# Mutating an antibody Fv against a Methylococcales transcriptional regulator

Target, a transcriptional regulator from Methylococcales: METLIPVSNDILDHYTKLCESVPLYPLHSEQDYDKAVVILNYLLDAGGANENHPLARLVDALGVFIGEYETHHEYLQ

Starting Fv, with heavy (HC) and light (LC) chains each numbered sequentially: VH: QVQLQESGPGLVAPSQSLSITCTVSGFSLTVFDINWVRQPPGKGLEWLGMIRRDGLKAYNSALKSRLSISKDNSKSQVFLKMNSLHTDDTARYYCARSRAFIMQYWGQGTTLTVSS VL: DIVLTQSPASLSASVGETVTITCRASGNIGIRLAWYQQKQGKSPQLLVYSASYLKDGVPSRFSGSGSGTQYSLKINSLQPEDFGSYYCQHGRGFPLTFGGGTKLEIK

The predicted pose of the binder on its target:
């Protein structure tokens, strides 16, 4: 069930499972971006809107990838 | 809990300048973006601009020459300045928190009347 | 700038009826559309994001649909608390813009 992550391949397994739901990686297409925004809002609803909730860090991390896409595809700086 | 509150002068004469402050709590201005939206009496919503968490800004195309948005992250405050006011600028002014264009939380708004 | 055209501009309906409000974009915005409800004298509140996803706490009688340039907000089994104004808003680049609004009045 829950596995600690010392020095094994558990990091790969946990990252792979997390990424099935939350795209914690660079976004390369409009479809990737749109899905990431939907997931961001789901996390906000699940409690991540509150800075003290554990999901707030996941919101921030996902938001970094969303923001990177926006900077390169949606904005002039 | 996420809160936004606008404060401003209420009444301003034409040709003067407006300064409205949005004070936020429950989140960091380094994580979320703040939008300014206004609504003239009996009319619809008009987006004025936003300041992104990293300080990047965007403005309404028609109002860009008269608008300035800035913030102080440490004070949890965002500032809207508008120059050369007309009576058409009479409206309720809102700040709203967003990430990726979606405005999830709004302040109560503050009314600005532009009149002699 | 992308222009959002809402129709109808105003609408009267009875409790229990189903109503549909439309929003048309002047250019392709994909699913980057949000719907807001504004009750008389109150701030706008998010109802729908990314065209079809309900904000948490929004009753399931609300539904959003559409992509590209045409979008709808549907309210099944209209309730007295649903009266007010409804706005669509796009997120395809800047400036962000709102539709002109739809005023929903209960008969």

All structures and binding changes here were predicted by computation, and none was confirmed by measurement.

## Mutant 1: HC F101H/LC Y49R

The binder bearing HC F101H/LC Y49R was predicted to outperform the starting design. In CDR-H3, HC Phe101 had only grazed target Val37, whereas histidine packed against target Glu74 and hydrogen-bonded to it. In the framework, LC Tyr49 had rested on target Val38 and Asn41, and arginine kept only Asn41.

Salt bridges from LC Arg32 to target Glu74 and from LC Lys55 to target Asp45 disappeared. Still, a hydrogen-bond donor and a positive charge plausibly suited this acidic surface. Both mutations were carried forward, their separate contributions unknown.

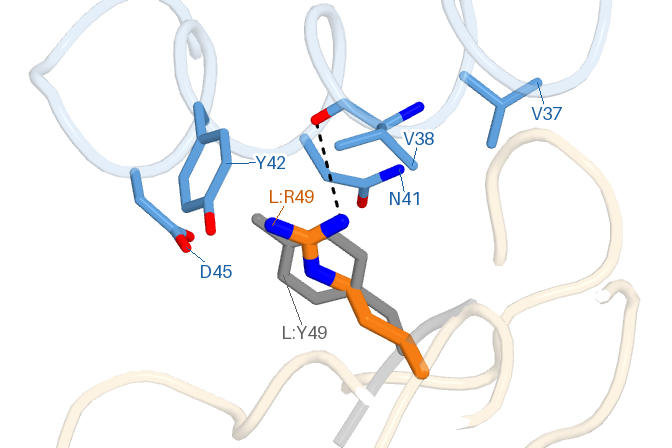
LC Y49R near target Val38, Asn41 and Asp45, with the old side chain gray, the new one orange and target residues blue. These views use one predicted model apiece and draw its polar contacts as dashes; the discussion ignores those that don't recur across predictions.

## Mutant 2: HC A58G/A100V

On this prediction, HC A58G/A100V would make binding much weaker. Glycine at HC 58 gave up a faint CDR-H2 contact with target Tyr75. In CDR-H3, HC Ala100 had packed on target Val37, and valine reached Leu40 as well. The added contact did not explain the decline, though a branched side chain may have crowded the target helix or glycine may have loosened its loop.

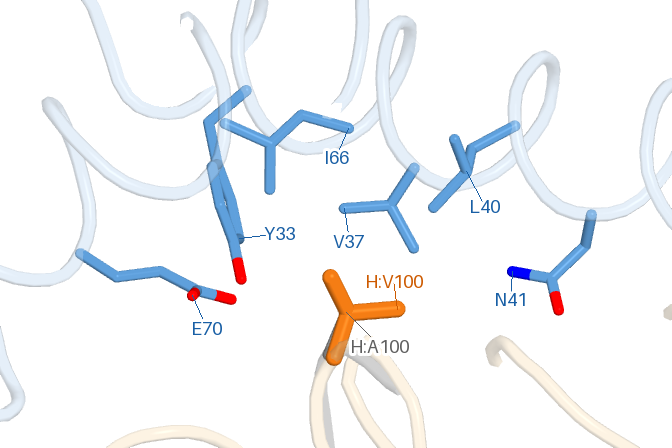
HC A100V beside target Val37, Leu40 and Ile66.

## Mutant 3: HC R99T/LC G93P

Against the best design so far, the HC R99T/LC G93P variant was predicted to bind more weakly. HC Arg99 in CDR-H3 had packed on target Leu40, and threonine added Leu44. Proline at LC 93 lost glycine's slight contact with target Glu74, while HC Leu56 and LC Phe94 both left target Tyr75. HC Asp33 also came close to the like-charged target Glu70. Proline may have reshaped CDR-L3, but neither mutation was tested alone.

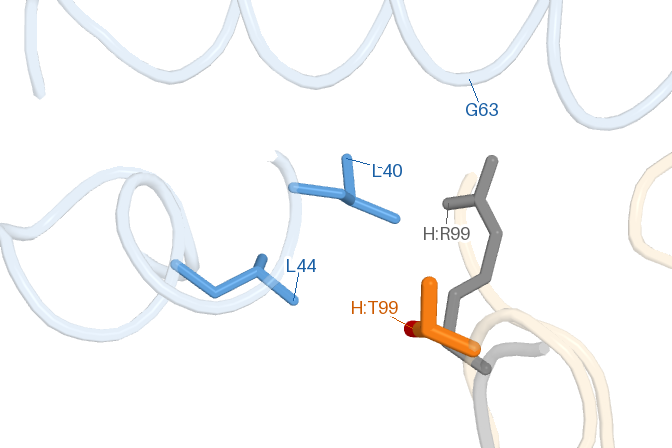
HC R99T with target Leu40, Leu44 and Gly63.

## Mutant 4: LC G91I/F94S

The binder bearing LC G91I/F94S fell far below the best design so far in predicted binding. Within CDR-L3, isoleucine at LC 91 lost glycine's marginal contact with target Glu74. LC Phe94 had packed on target Glu74 and Tyr75, whereas serine only brushed Tyr75 and Leu76. LC Arg92 also lost its salt bridge to target Glu30. Serine may have offered too little nonpolar surface, or isoleucine may have disturbed the loop.

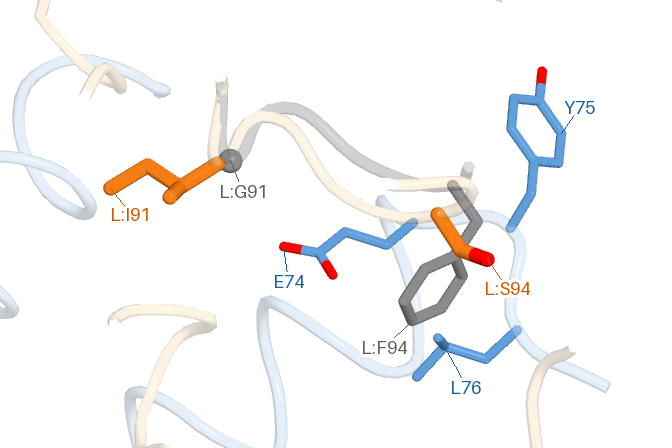
LC G91I/F94S near target Glu74, Tyr75 and Leu76.

## Mutant 5: LC R32F/R92L

LC R32F/R92L was expected to weaken binding greatly, and the complex could not be modelled reliably. LC Arg32 in CDR-L1 had formed salt bridges with target Glu30 and Asp34 and packed on Tyr33. LC Arg92 in CDR-L3 had also paired with target Glu30. Phenylalanine and leucine cannot balance carboxylates, so this acidic patch probably needed at least one of the arginines.

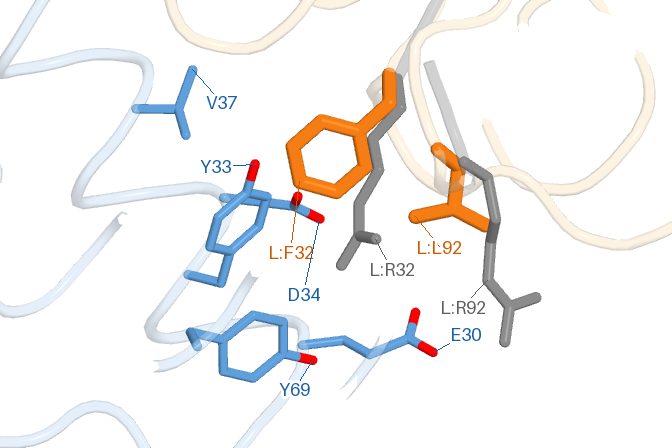
LC R32F/R92L laid onto the earlier design's pose, near target Glu30, Tyr33 and Asp34.

## Mutant 6: HC R99Q

Compared with the best design so far, the HC R99Q variant was predicted to bind tighter. Glutamine packed on target Leu40 as arginine had. New contacts arose in CDR-H1, where HC Gly26 formed a backbone-to-backbone hydrogen bond with target Glu51, HC Val31 packed on target Asp60, and HC Phe32 reached target Val59. Removing a long, charged side chain from beside a leucine may have let the heavy chain settle more closely. This mutation joined the first two.

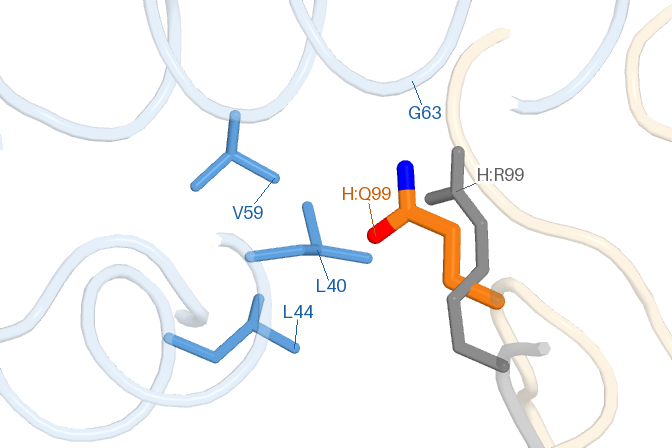
HC R99Q with target Leu40, Leu44 and Val59.

## Mutant 7: HC R53M/H101Y

The binder bearing HC R53M/H101Y was predicted to underperform the best design so far by a wide margin. HC Arg53 in CDR-H2 had held target Asp60 through a salt bridge and a hydrogen bond to its backbone, while methionine merely skimmed Gly63. Tyrosine at HC 101 packed on target Glu70 and abandoned histidine's hydrogen bond to Glu74. Either lost polar anchor could have mattered, and a restored salt bridge from LC Arg32 to target Glu74 did not compensate.

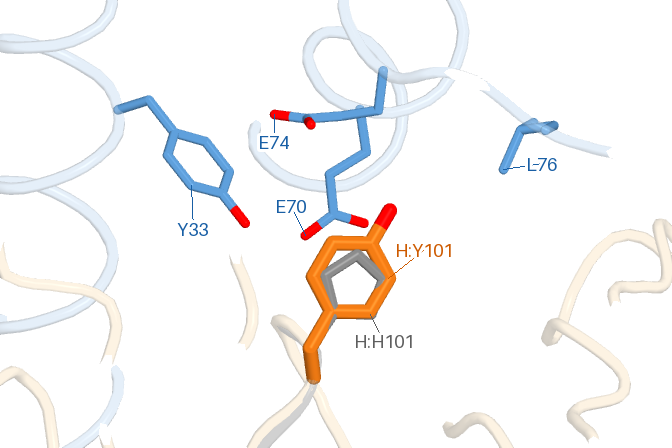
HC H101Y among target Tyr33, Glu70 and Glu74.

## Mutant 8: HC G26I/A100I

According to the model, HC G26I/A100I would make binding far weaker, and no dependable pose emerged. HC Gly26 had bonded to the backbone of target Glu51, and HC Ala100 had sat against target Val37. Bulky, branched isoleucine could have been hard to accommodate at either site.

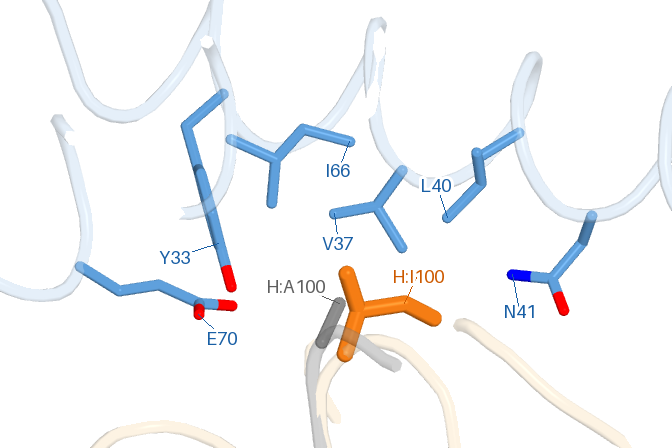
HC A100I with target Val37, Leu40 and Ile66.

## Mutant 9: HC A100L/LC G93T

Set against the best design so far, the HC A100L/LC G93T variant was predicted to bind much more weakly. Its placement was too uncertain to show what replaced the packing of HC Ala100 on target Val37 or the light touch of LC Gly93 on target Glu74. Crowding at HC 100 was again plausible, although threonine might also have strained CDR-L3.

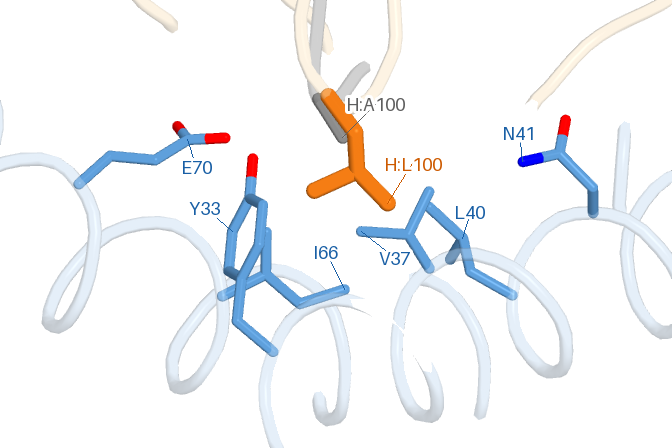
HC A100L laid onto the earlier design's pose, near target Val37, Leu40 and Ile66.

## Mutant 10: HC A100E

The binder bearing HC A100E trailed the best design so far badly in predicted binding, again without a trustworthy pose. Here the loss could be assigned to HC 100 alone. Alanine had offered just a methyl group to target Val37. Glutamate probably brought too much bulk, along with a charge ill suited to a nonpolar site near target Glu70.

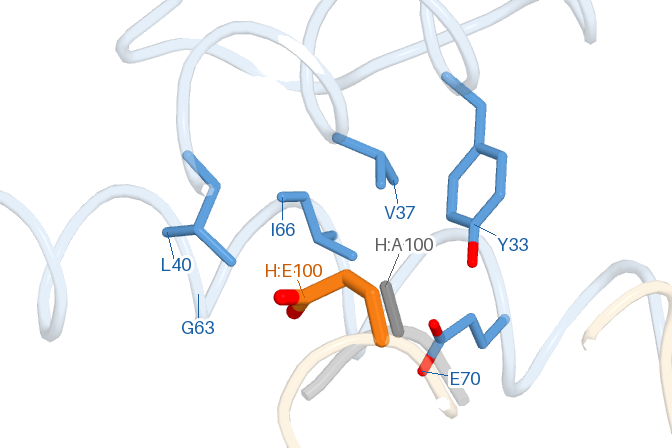
HC A100E among target Val37, Leu40, Ile66 and Glu70.

## Mutant 11: HC G26A/LC G93D

On this prediction, HC G26A/LC G93D would make binding weaker. Alanine at HC 26 lost glycine's backbone hydrogen bond to target Glu51. Aspartate at LC 93 traded a glancing contact with target Glu74 for one with His73. HC Arg52, HC Leu56 and LC Phe94 all stopped packing on target Tyr75. Either glycine may have allowed a useful backbone shape, and extra negative charge was probably unwelcome near target Glu74.

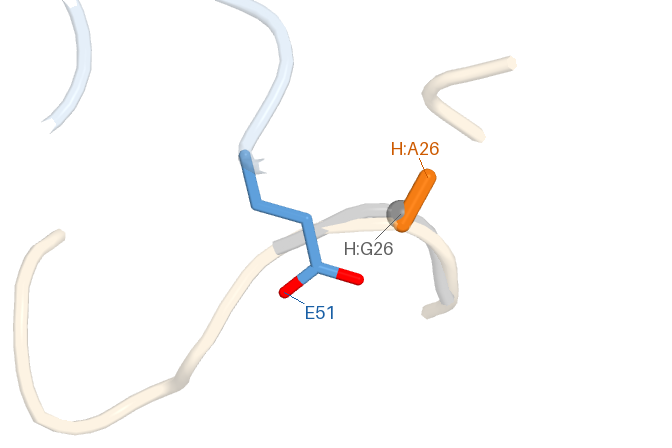
HC G26A beside target Glu51.

## Mutant 12: HC S28D/A100P

Relative to the best design so far, the HC S28D/A100P variant was predicted to bind far more weakly. Aspartate at HC 28, like serine, hardly met target Glu51. Proline at HC 100 kept alanine's contact with target Val37 and added Ile66 and Glu70. However, HC Arg53 lost both bonds to target Asp60, and HC Gly26 lost its bond to target Glu51. The rigid ring may have shifted the heavy chain, with charge repulsion at HC 28 another possible cost.

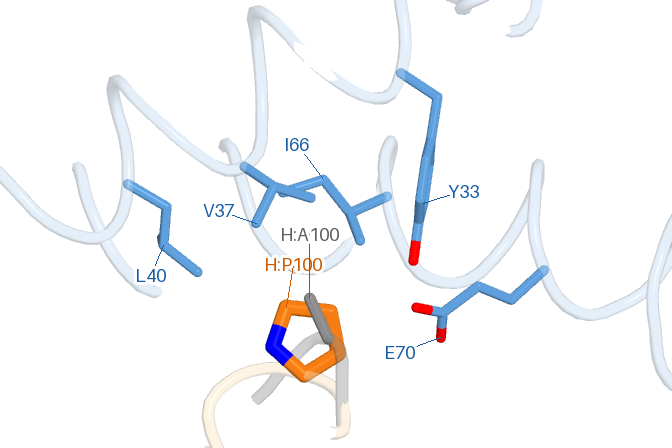
HC A100P against target Val37, Ile66 and Glu70.

## Mutant 13: LC Y53I

The binder bearing LC Y53I was predicted to perform far worse than the best design so far. Isoleucine at this CDR-L2 position packed on target Val38 and Tyr42, just as tyrosine had, while LC Asp56 lost a backbone hydrogen bond to target Asp45. These contacts hardly explained so large a drop. A flat aromatic ring may simply have covered the helix better.

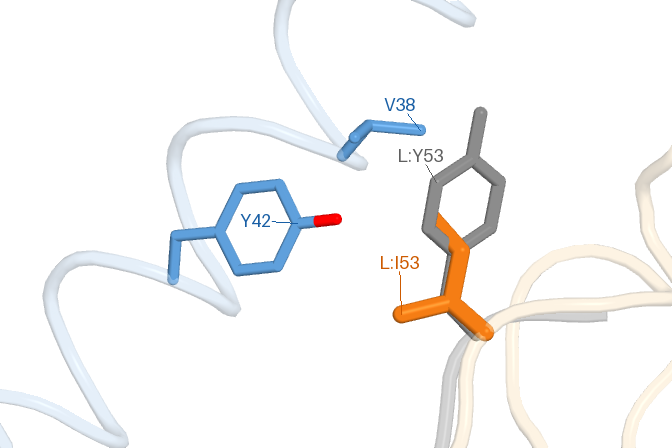
LC Y53I against target Val38 and Tyr42.

## Mutant 14: HC G26N/R52Y

HC G26N/R52Y was expected to weaken binding. Asparagine at HC 26 lost the backbone hydrogen bond to target Glu51. HC Arg52 in CDR-H2 had hydrogen-bonded to target Thr71 and the Gly67 backbone while packing on Tyr75. Tyrosine replaced all this with a hydrogen bond to target Glu74. Arginine's reach and multiple donors probably suited this helix end better, though the two mutations were not separated.

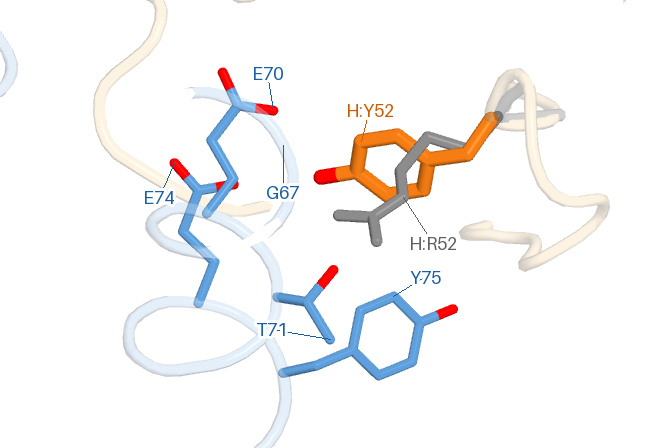
HC R52Y near target Gly67, Thr71, Glu74 and Tyr75.

## Mutant 15: HC Q99L/LC F94V

Versus the best design so far, the HC Q99L/LC F94V variant was predicted to bind tighter. Leucine at HC 99 kept glutamine's packing on target Leu40, now with a fully nonpolar side chain. LC Phe94 had packed on target Glu74 and Tyr75, whereas valine packed on Leu76 and made a backbone hydrogen bond to Glu74.

HC Arg52 and Leu56 likewise moved from target Tyr75 to Leu76, and HC Lys57 paired backbones with target Gln77, although HC Gly26 lost its bond to target Glu51. A better nonpolar match at HC 99, a reseated target tail, or both could explain the gain. Both mutations were kept.

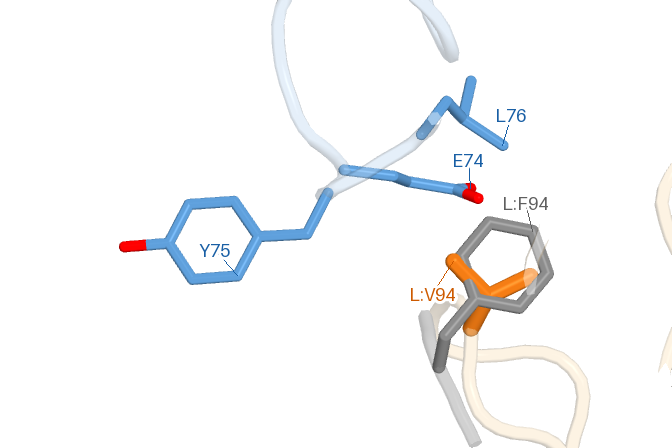
LC F94V with target Glu74, Tyr75 and Leu76.

## The resulting design

Mutant 15 was the best overall, with a confidently modelled interface and far better predicted binding than the start. It differed from the starting Fv by HC R99L/F101H and LC Y49R/F94V.

Final sequence: VH: QVQLQESGPGLVAPSQSLSITCTVSGFSLTVFDINWVRQPPGKGLEWLGMIRRDGLKAYNSALKSRLSISKDNSKSQVFLKMNSLHTDDTARYYCARSLAHIMQYWGQGTTLTVSS VL: DIVLTQSPASLSASVGETVTITCRASGNIGIRLAWYQQKQGKSPQLLVRSASYLKDGVPSRFSGSGSGTQYSLKINSLQPEDFGSYYCQHGRGVPLTFGGGTKLEIK

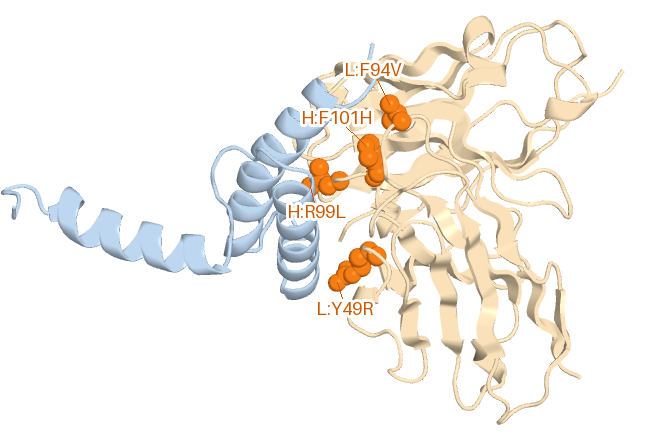
The whole final complex, with the target pale blue, the binder pale orange and side chains that differ from the start as orange spheres.

## What the predictions favor

The predictions favored positive charges and hydrogen-bond donors facing the target's acidic residues. LC Arg32 and Arg92 met target Glu30, with the former also reaching Asp34. LC Arg49 met target Asp45, HC Arg53 met target Asp60, and HC His101 met target Glu74. HC Arg52 bonded to target Gly67 and Thr71.

At nonpolar sites, fit appeared to matter more than the number of contacts. The favored choices were a small alanine at HC 100 against target Val37, an uncharged glutamine or leucine at HC 99 against target Leu40, an aromatic tyrosine at LC 53 over target Val38, and valine at LC 94 against target Leu76.

The predictions argued against enlarging HC 100, replacing LC Tyr53 with isoleucine, stripping the arginines that anchor acidic patches or bond to target Thr71, and adding acidic side chains. Mutants that replaced HC Gly26, LC Gly91 or LC Gly93 also fared worse. Those glycines and anchoring arginines were only changed alongside other residues, so their individual importance remained an inference.